How does a small helical protein grip a surface that mixes greasy side chains, charges and exposed backbone? The site on this target, a ketosteroid isomerase-related protein from Comamonadaceae, is made mostly of strands, and a binder has to cover its nonpolar patches while finding partners for the polar groups it buries.

Target sequence: MLPTKEIGRATARRFEAYESGDLARILDIYTDDAVYWDTKAGKGIKGKADLTRHFADFFGRFHTRFAVLEEHRLEGQDAAIVLWQCAVRRRMPDGALGEQIVMQRGMNLCALRGDRVCRDESYMDLASLEALFESAAA

Starting binder: PKAVKEYLSDFYYEGYVEAADKLLALAKDKEKAKKMRELFMRLINEGDEEALKEFKRLLEESEDIDEDVKDNLRYIIKNLSIFTDV

The predicted pose of the binder on its target:
Amino acid sequence: MLPTKEIGRATARRFEAYESGDLARILDIYTDDAVYWDTKAGKGIKGKADLTRHFADFFGRFHTRFAVLEEHRLEGQDAAIVLWQCAVRRRMPDGALGEQIVMQRGMNLCALRGDRVCRDESYMDLASLEALFESAAA
Amino acid sequence: PKAVKEYLSDFYYEGYVEAADKLLALAKDKEKAKKMRELFMRLINEGDEEALKEFKRLLEESEDIDEDVKDNLRYIIKNLSIFTDV
């Protein structure tokens, strides 16, 4: 199977927003009542106030670039599974990007209402991010 | 930076090489397509940022490659370039 451009517009816009690090763009991807979960979030996060804090924390510490590898839309549903790979750098305290890059693979199960995400589950390797903080000691 | 192939599974590596070959075969200028393939291989095998820049330049300047083919090549190049600032 050829990995070709089969990524839907809504998915492409979402990952471009993540790459921008622009909190307003990122939050605009989600419905007001969106439920977000990842392996670090415990029981999950509901609504834009808690999502704002979550994304401000994450994108304040990390810079990301995404390879959006595959999108698999679920038949008869406004939902998709998206496979991705991410190059992650640390945002240093002075605002510069760290030189070390770690690679992270993951996938999301996303449910949509219109072109906005109302449920987002992110399955990712979080342990790789610790390497970025260990190298800062040098 | 490290070579892009060190981060790709064999499935995506082989898939992107095959896709690039098929897409570039649609180009009418065979000598330019051959050069672009060589640049693509330096990108994917060595992480060569100068090869990426030259590939992008040749792609955007091309008048013999259909826009839909260019879009697919841009997509592949984007996914291979996430380790770079290019």
């Amino acid at each position: 199977m050829l990995p070709t451009k089969e990524i839907g517009r809504a998915t492409a816009r979402r990952f471009e927003a993540y790459e921008s690090g622009d909190l307003a763009r990122i939050l605009d991807i989600y419905t007001d009542d969106a439920v977000y979960w990842d392996t670090k979030a415990g029981k999950g996060i509901k609504g834009k106030a808690d999502l704002t804090r979550h994304f401000a924390d994450f994108f304040g510490r990390f810079h990301t670039r995404f390879a959006v590898l595959e999108e698999h839309r679920l038949e008869g549903q406004d939902a998709a599974i998206v496979l991705w790979q991410c190059a992650v750098r640390r945002r240093m305290p002075d605002g510069a990007l760290g030189e070390q890059i770690v690679m992270q693979r993951g996938m999301n199960l996303c449910a949509l209402r219109g072109d906005r995400v109302c449920r987002d589950e992110s399955y990712m390797d979080l342990a790789s991010l610790e390497a970025l903080f260990e190298s800062a000691a040098a | 930076p490290k070579a892009v192939k060190e981060y790709l599974s064999d499935f995506y590596y082989e898939g992107y090489v095959e896709a690039a070959d098929k897409l570039l075969a649609l180009a009418k200028d065979k000598e330019k397509a051959k050069k672009m393939r060589e640049l693509f291989m330096r990108l994917i095998n060595e992480g060569d940022e100068e090869a990426l820049k030259e590939f992008k330049r040749l792609l955007e300047e091309s008048e013999d490659i259909d826009e839909d083919v260019k879009d697919n090549l841009r997509y592949i190049i984007k996914n291979l370039s996430i380790f770079t600032d290019v």

Every structure and outcome here is computed, with no binding measurements behind it. Each variant is built on and compared with the current lead, at first the starting binder. Swaps are always in the binder.

Tyr16, in the binder's first helix, rests against target Pro3. Is tryptophan in place of Tyr16 predicted to be positive, negative or null for affinity?

Result: Most likely negative, by a large margin. No reliable bound arrangement emerges, so poor fit of the bulkier ring is only a guess.

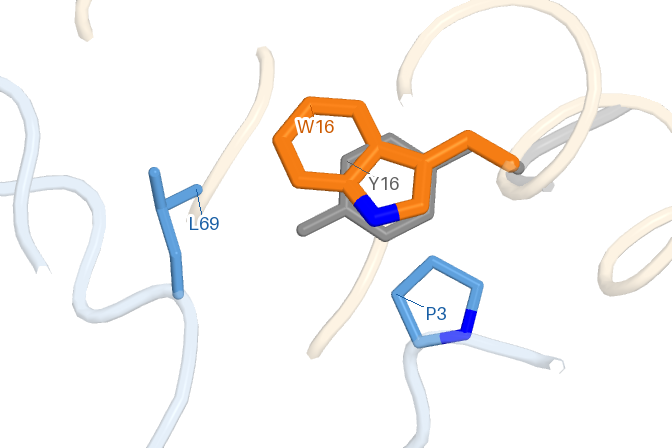
Tryptophan in place of Tyr16, overlaid on the earlier design's pose near target Pro3 and Leu69, with the old side chain gray, the new one orange and target residues blue. Here and below, any dashes link polar atoms that lie close in one sampled model; only those that persist from model to model count as bonds in the text.

Binder loop residue Leu8 only grazes target Gln85. Does phenylalanine in place of Leu8 help or harm predicted binding?

Result: It helps, and this variant becomes the current lead. The ring settles against Gln85, probably because its broad face covers surface that leucine hardly reaches.

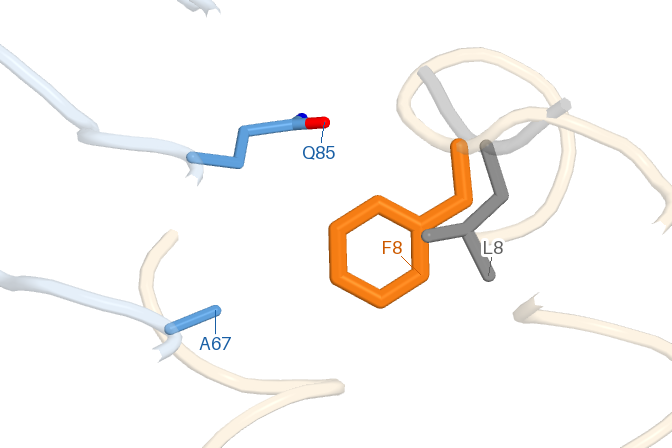
Phenylalanine in place of Leu8, with target Ala67 and Gln85.

Tyr75, in the binder's fourth helix, lies against target Thr4 and Ile7 and hydrogen-bonds to the backbone of target Val68. Is phenylalanine in place of Tyr75 likely to strengthen binding?

Result: No, it is predicted to weaken it greatly, leaving no trustworthy model of the complex. Only the hydroxyl is removed, which suggests that its bond to the target backbone is an anchor.

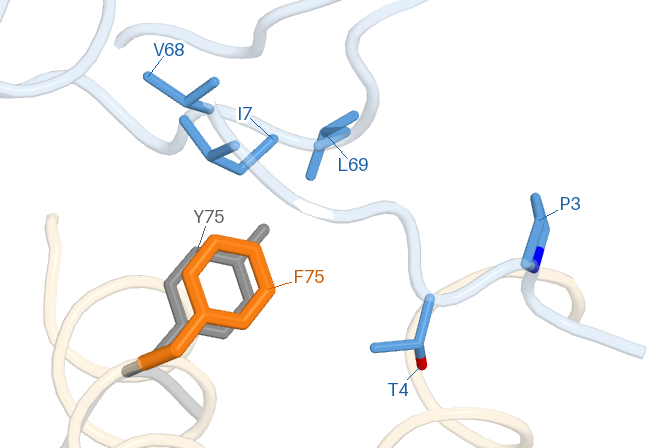
Phenylalanine in place of Tyr75, with target Pro3, Thr4, Ile7, Val68 and Leu69.

Lys78, in the fourth helix, forms a salt bridge with target Glu19, lies against the like-charged target Arg65 and bonds to the backbone of target Phe66. Arg42, in the second helix, has no steady target contact. With arginine in place of Lys78 and glutamate in place of Arg42, does predicted binding go down?

Result: Yes, it drops. Arg78 keeps the salt bridge but loses the Arg65 packing and the backbone bond. Lysine's compact tip may fit better here, though Glu42 could also contribute.

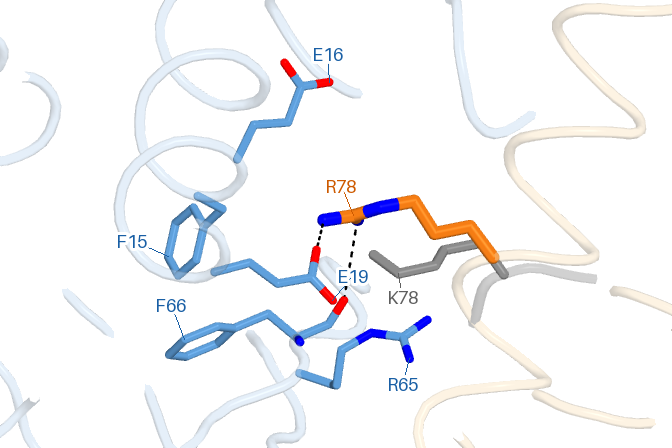
Arginine in place of Lys78, with target Glu19, Arg65 and Phe66.

Tyr16 now just brushes target Leu69, while Phe83, in the binder's tail loop, bonds through its backbone to target Arg89. How do histidine in place of Tyr16 and alanine in place of Phe83 look for binding?

Result: Very poor; predicted binding deteriorates sharply, with no dependable pose. Both swaps shrink aromatic residues, but their effects cannot be separated.

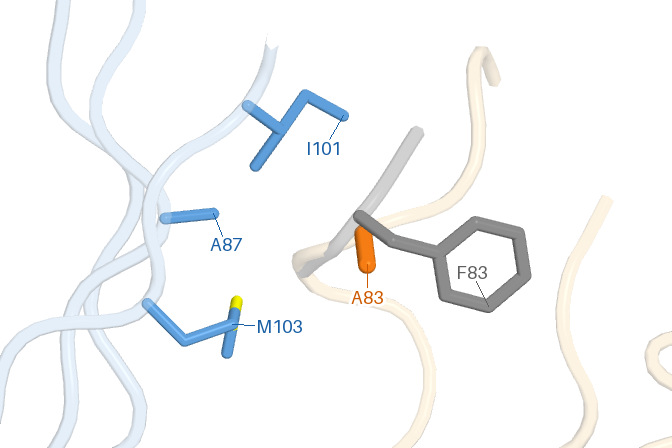
Alanine in place of Phe83, with target Ala87, Ile101 and Met103.

Asp85, in the binder's tail, forms salt bridges with target Arg65 and Arg89, while Asp71, in the fourth helix, makes no lasting target contact. Are glutamate in place of Asp85 and glycine in place of Asp71 positive, negative or null for predicted affinity?

Result: Positive, most likely, and both swaps pass into the current lead. Glu85 keeps the Arg89 bridge and both packs against and hydrogen-bonds to target His63, while Gly71 stays out of contact. Binder Phe8 now lies against target Leu69, and binder Ser9 gains bonds to target Gln85 and Arg105. This variant alone cannot show which swap is responsible.

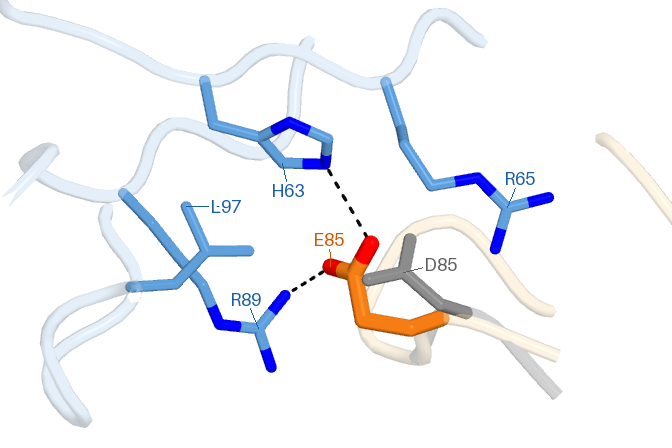
Glutamate in place of Asp85, with target His63, Arg65, Arg89 and Leu97.

In this lead, Phe8 meets target Leu69 and Tyr16 meets target Pro3. Do valine in place of Phe8 and phenylalanine in place of Tyr16 help or harm?

Result: They harm predicted binding. Val8 hardly reaches target Gln85, Phe16 shifts to Leu69, and binder Tyr7 and Ser9 lose their hydrogen bonds to the target. Either swap might unsettle that loop.

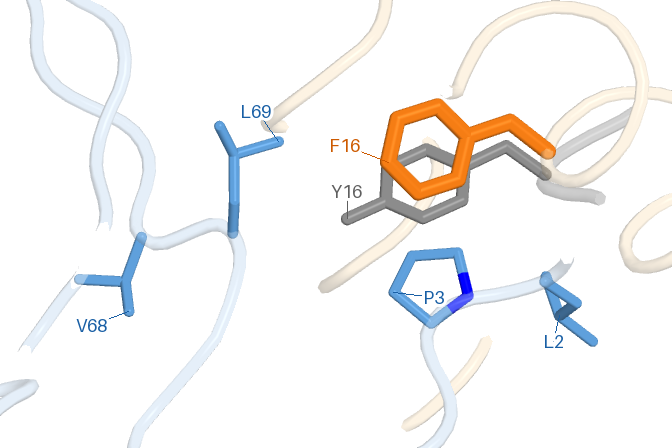
Phenylalanine in place of Tyr16, with target Leu2, Pro3, Val68 and Leu69.

Tyr12, in the first helix, covers target Leu69 and Glu70 and hydrogen-bonds to the latter. Lys78 links to target Glu19 and Phe66. Are arginine in place of Tyr12 and methionine in place of Lys78 likely to strengthen binding?

Result: No, a large loss is predicted, and no convincing complex forms in the model. Methionine cannot make a salt bridge and arginine lacks tyrosine's ring, so either could be responsible.

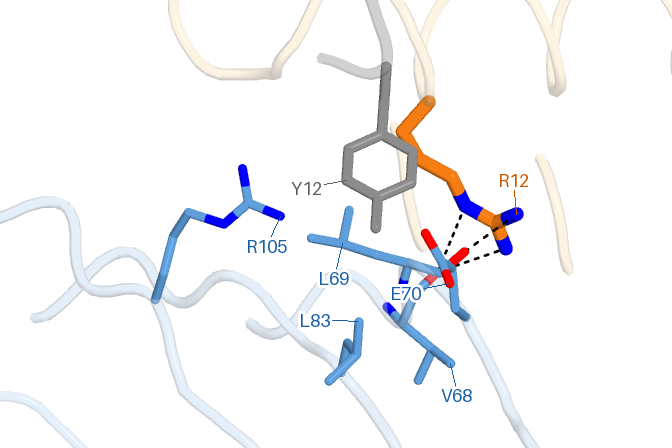
Arginine in place of Tyr12, with target Leu69, Glu70 and Arg105.

Binder Glu85 engages target His63 and Arg89. With aspartate back in place of Glu85, does predicted binding go down?

Result: No, it holds about steady, and the lead keeps Glu85. Asp85 still bonds to His63 and pairs with target Arg65 instead of Arg89. Either acid seems to serve, which points to Gly71 as the source of the earlier gain, although its lack of contacts leaves the reason unclear.

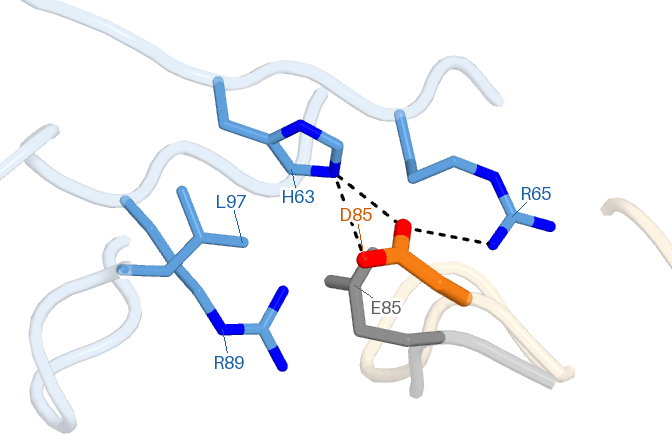
Aspartate in place of Glu85, with target His63, Arg65, Arg89 and Leu97.

How does tryptophan in place of Tyr16, which touches target Pro3, look for binding when made in the current lead?

Result: Poor; predicted binding deteriorates. Trp16 lies against target Leu69, binder Phe8 moves from there to target Gln85, and Ser9 loses both its bonds. The larger ring may be displacing the neighboring loop.

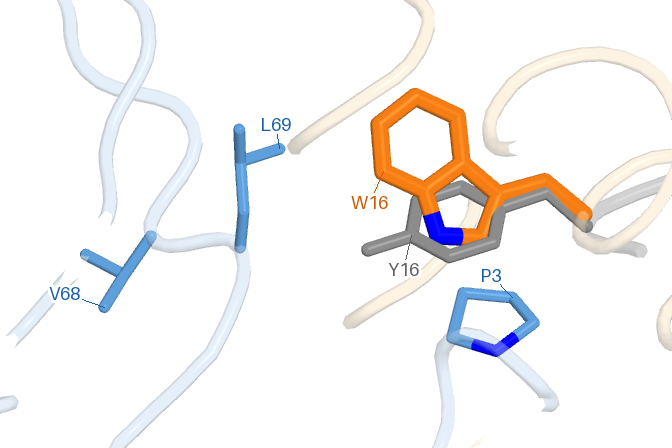
Tryptophan in place of Tyr16, with target Pro3, Val68 and Leu69.

Is phenylalanine in place of Tyr16, this time as the only swap, positive, negative or null for predicted affinity at that Pro3 contact?

Result: Most likely strongly negative. Phe16 touches both target Pro3 and Leu69, but binder Tyr75 and Asn79 lose their bonds to the backbone of target Leu69 and Val68, respectively. The hydroxyl of Tyr16 may help position these groups indirectly. The earlier loss with Val8 and Phe16 therefore need not come from valine.

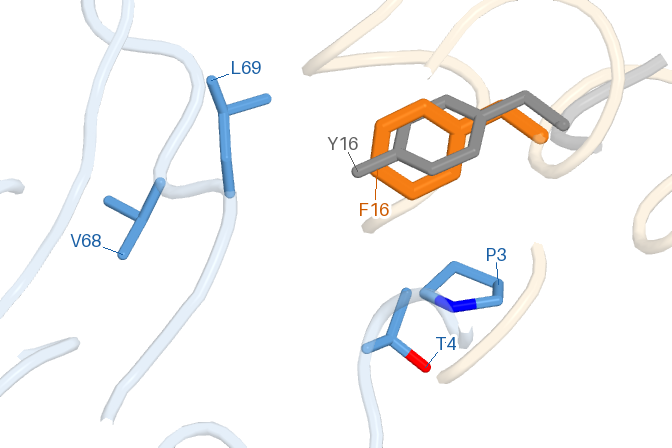
Phenylalanine in place of Tyr16, with target Pro3, Thr4, Val68 and Leu69.

Tyr12 bonds to target Glu70, while Tyr75 now covers target Pro3, Thr4 and Ile7 and bonds to the backbone of target Val68 and Leu69. Do phenylalanine in place of Tyr12 and isoleucine in place of Tyr75 help or harm?

Result: They harm predicted binding greatly. Phe12 retains only Leu69, Ile75 only Thr4, and Ser9's bonds disappear. Nonpolar side chains apparently cannot replace this combination of packing and hydrogen bonding.

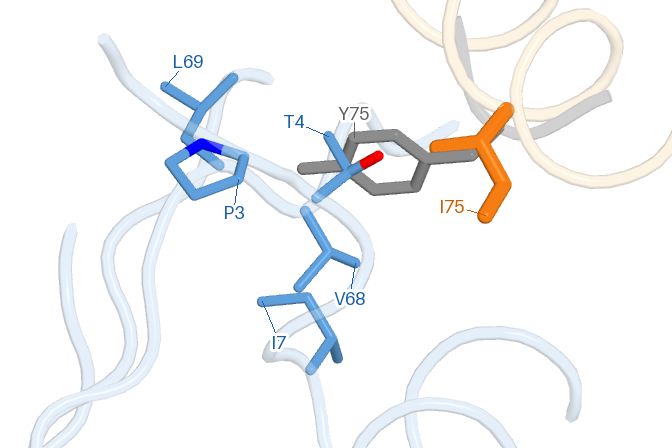
Isoleucine in place of Tyr75, with target Pro3, Thr4, Ile7, Val68 and Leu69.

Phe83 and Glu85 both link to target Arg89, and Glu85 also to target His63. Are leucine in place of Phe83 and glycine in place of Glu85 likely to strengthen binding?

Result: No, they are predicted to weaken it severely, with no credible pose. Glycine removes the charge and may loosen the tail, but leucine's share is unknown.

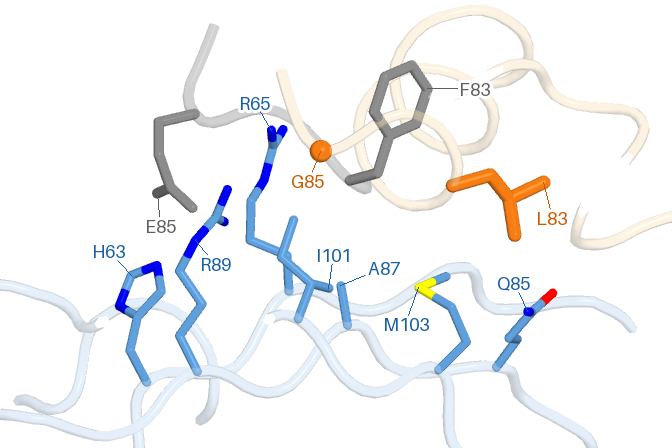
Leucine in place of Phe83 and glycine in place of Glu85, overlaid on the earlier design's pose near target His63, Arg65, Arg89 and Met103.

Ile82, in the binder's tail, nestles among target Arg65, Phe66, Ala67, Gln85, Cys86, Ala87 and Met103, while Tyr12 sits on target Leu69 and Glu70. With glycine in place of Ile82 and histidine in place of Tyr12, does predicted binding go down?

Result: Yes, it drops steeply, and the model cannot place the binder reliably. Emptying the space Ile82 fills is a plausible cause, though His12 may matter too.

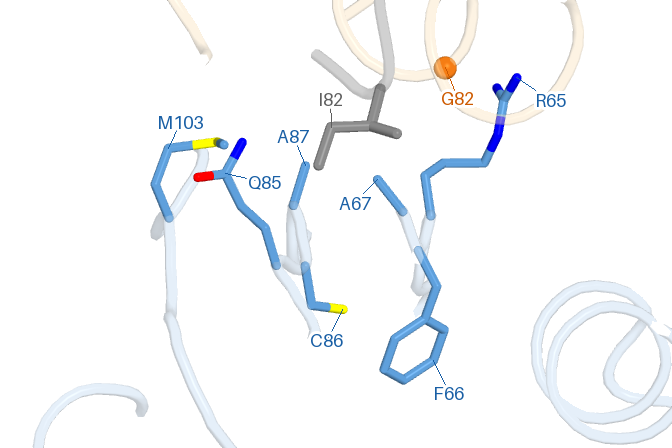
Glycine in place of Ile82, with target Arg65, Phe66, Ala67, Gln85, Cys86, Ala87 and Met103.

Phe8 rests on target Leu69, whereas Leu23, in the first helix, has no regular target partner. How do methionine in place of Phe8 and asparagine in place of Leu23 look for binding?

Result: Very poor; predicted binding falls a long way. Neither new residue holds a target contact, Ser9 loses its bonds, and Tyr12 no longer packs against target Glu70. Methionine may be too flexible to seat the loop, or asparagine may disturb the binder's fold.

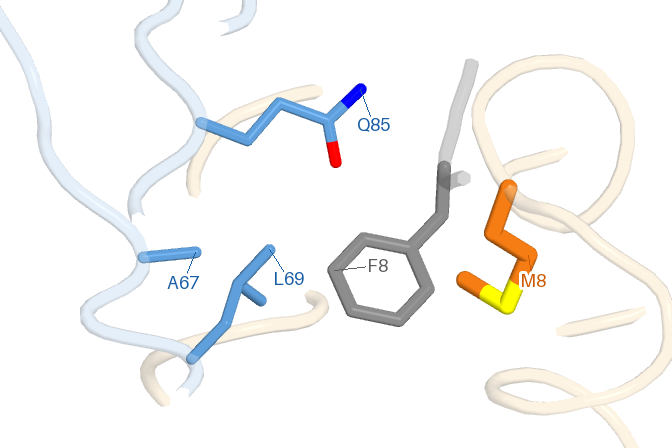
Methionine in place of Phe8, with target Ala67, Leu69 and Gln85.

Ile82 fits against the target's strands, and Glu85 bonds to target His63 and Arg89. Are leucine in place of Ile82 and phenylalanine in place of Glu85 positive, negative or null for predicted affinity?

Result: Negative, most likely. Leu82 loses target Cys86 and Ala87. Phe85 lies against target His63, Arg89 and Leu97 but gives up the polar bonds. The new packing seems not to repay these combined losses.

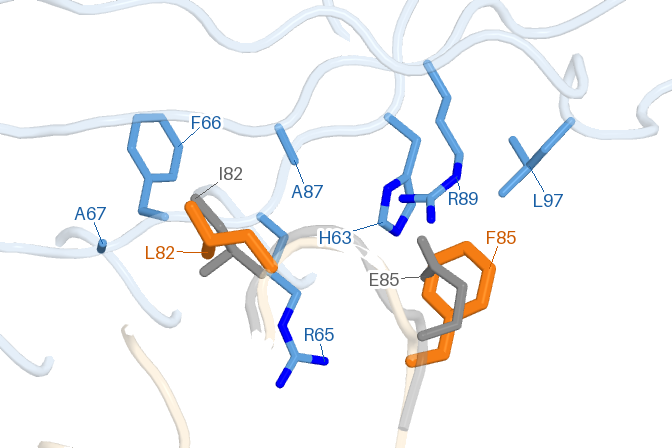
Leucine in place of Ile82 and phenylalanine in place of Glu85, with target His63, Arg65, Ala87, Arg89 and Leu97.

Lys22, in the first helix, has no persistent target contact, while Glu85 meets target His63 and Arg89. Do tyrosine in place of Lys22 and glycine in place of Glu85 help or harm?

Result: They harm predicted binding severely, and no reliable complex emerges. Both variants containing Gly85 behave this way, which casts suspicion on it without isolating it.

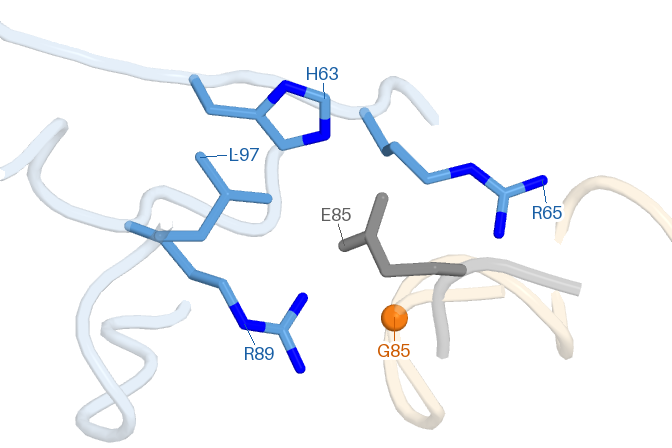
Glycine in place of Glu85, overlaid on the earlier design's pose near target His63, Arg65, Arg89 and Leu97.

Phe8 touches target Leu69, and Tyr75 links the target's first helix and its approach to the backbone of Val68 and Leu69. Are leucine in place of Phe8 and arginine in place of Tyr75 likely to strengthen binding?

Result: No, predicted binding is much weaker. Arg75 keeps the Val68 bond but packs only against target Ile7. Leu8 skims target Gln85, and Ser9's bonds are lost. One backbone bond seems insufficient with both rings gone.

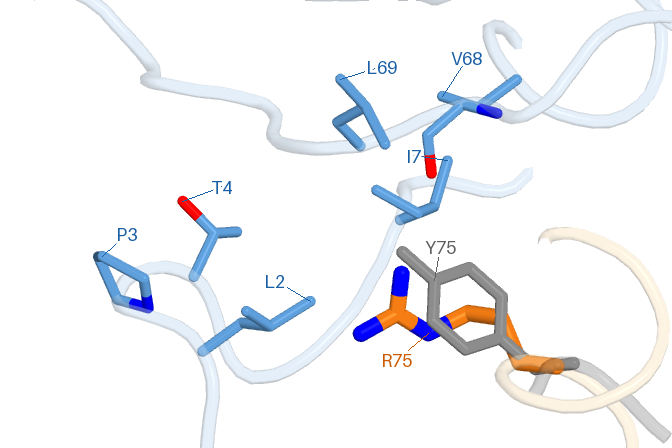
Arginine in place of Tyr75, with target Pro3, Thr4, Ile7, Val68 and Leu69.

Next to Tyr75, with its packing and bonds to the target backbone, Ile76 makes no stable target contact. With methionine in place of both Tyr75 and Ile76, does predicted binding go down?

Result: Yes, it drops sharply. Met75 packs against target Thr4 and Ile7 without the backbone bonds, Met76 only grazes Thr4, and Ser9 again loses its bonds. This fits a need for tyrosine's hydroxyl, though Met76 may contribute.

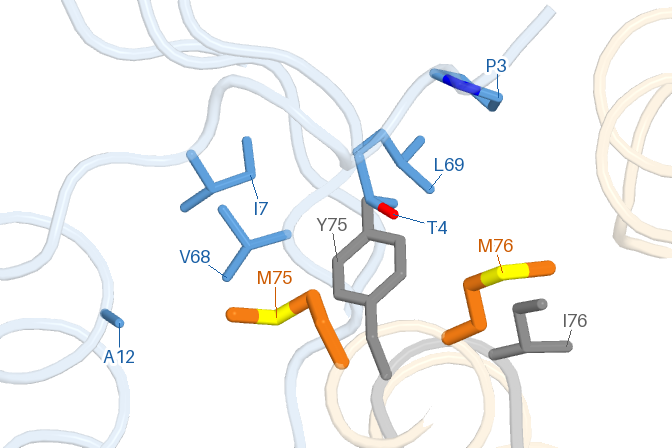
Methionine in place of Tyr75 and Ile76, with target Pro3, Thr4, Ile7, Val68 and Leu69.

The best design overall carries Phe8, Gly71 and Glu85. It is predicted to bind better than the starting binder, with a confidently modelled interface.

Final binder: PKAVKEYFSDFYYEGYVEAADKLLALAKDKEKAKKMRELFMRLINEGDEEALKEFKRLLEESEDIDEDVKGNLRYIIKNLSIFTEV

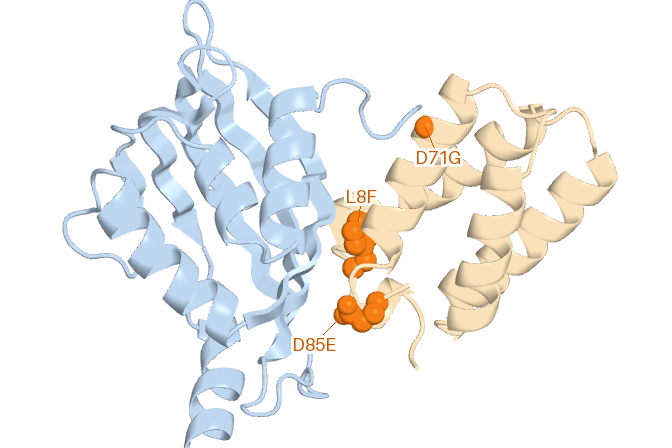
The whole final complex, with the target pale blue, the binder pale orange and the side chains that differ from the start as orange spheres.

What does this target want from a binder? The predictions favor tyrosine at binder positions 75 and 16, where removing just the hydroxyl is very costly, and phenylalanine over leucine at 8. They also favor keeping Tyr12 on target Leu69 and Glu70, Lys78 between target Glu19 and Phe66, Ile82 against the strands, and Phe83 beside it, though these residues change only in paired swaps. Position 85 suits either acid, facing the target's histidine and arginines, and glycine appears useful at 71.

The predictions argue against tryptophan or phenylalanine at 16, replacements for Tyr75, and glycine in the tail. Many weaker variants gain some packing while losing hydrogen bonds from Ser9 or to the target's backbone, so extra nonpolar contact is best sought where it leaves those bonds intact.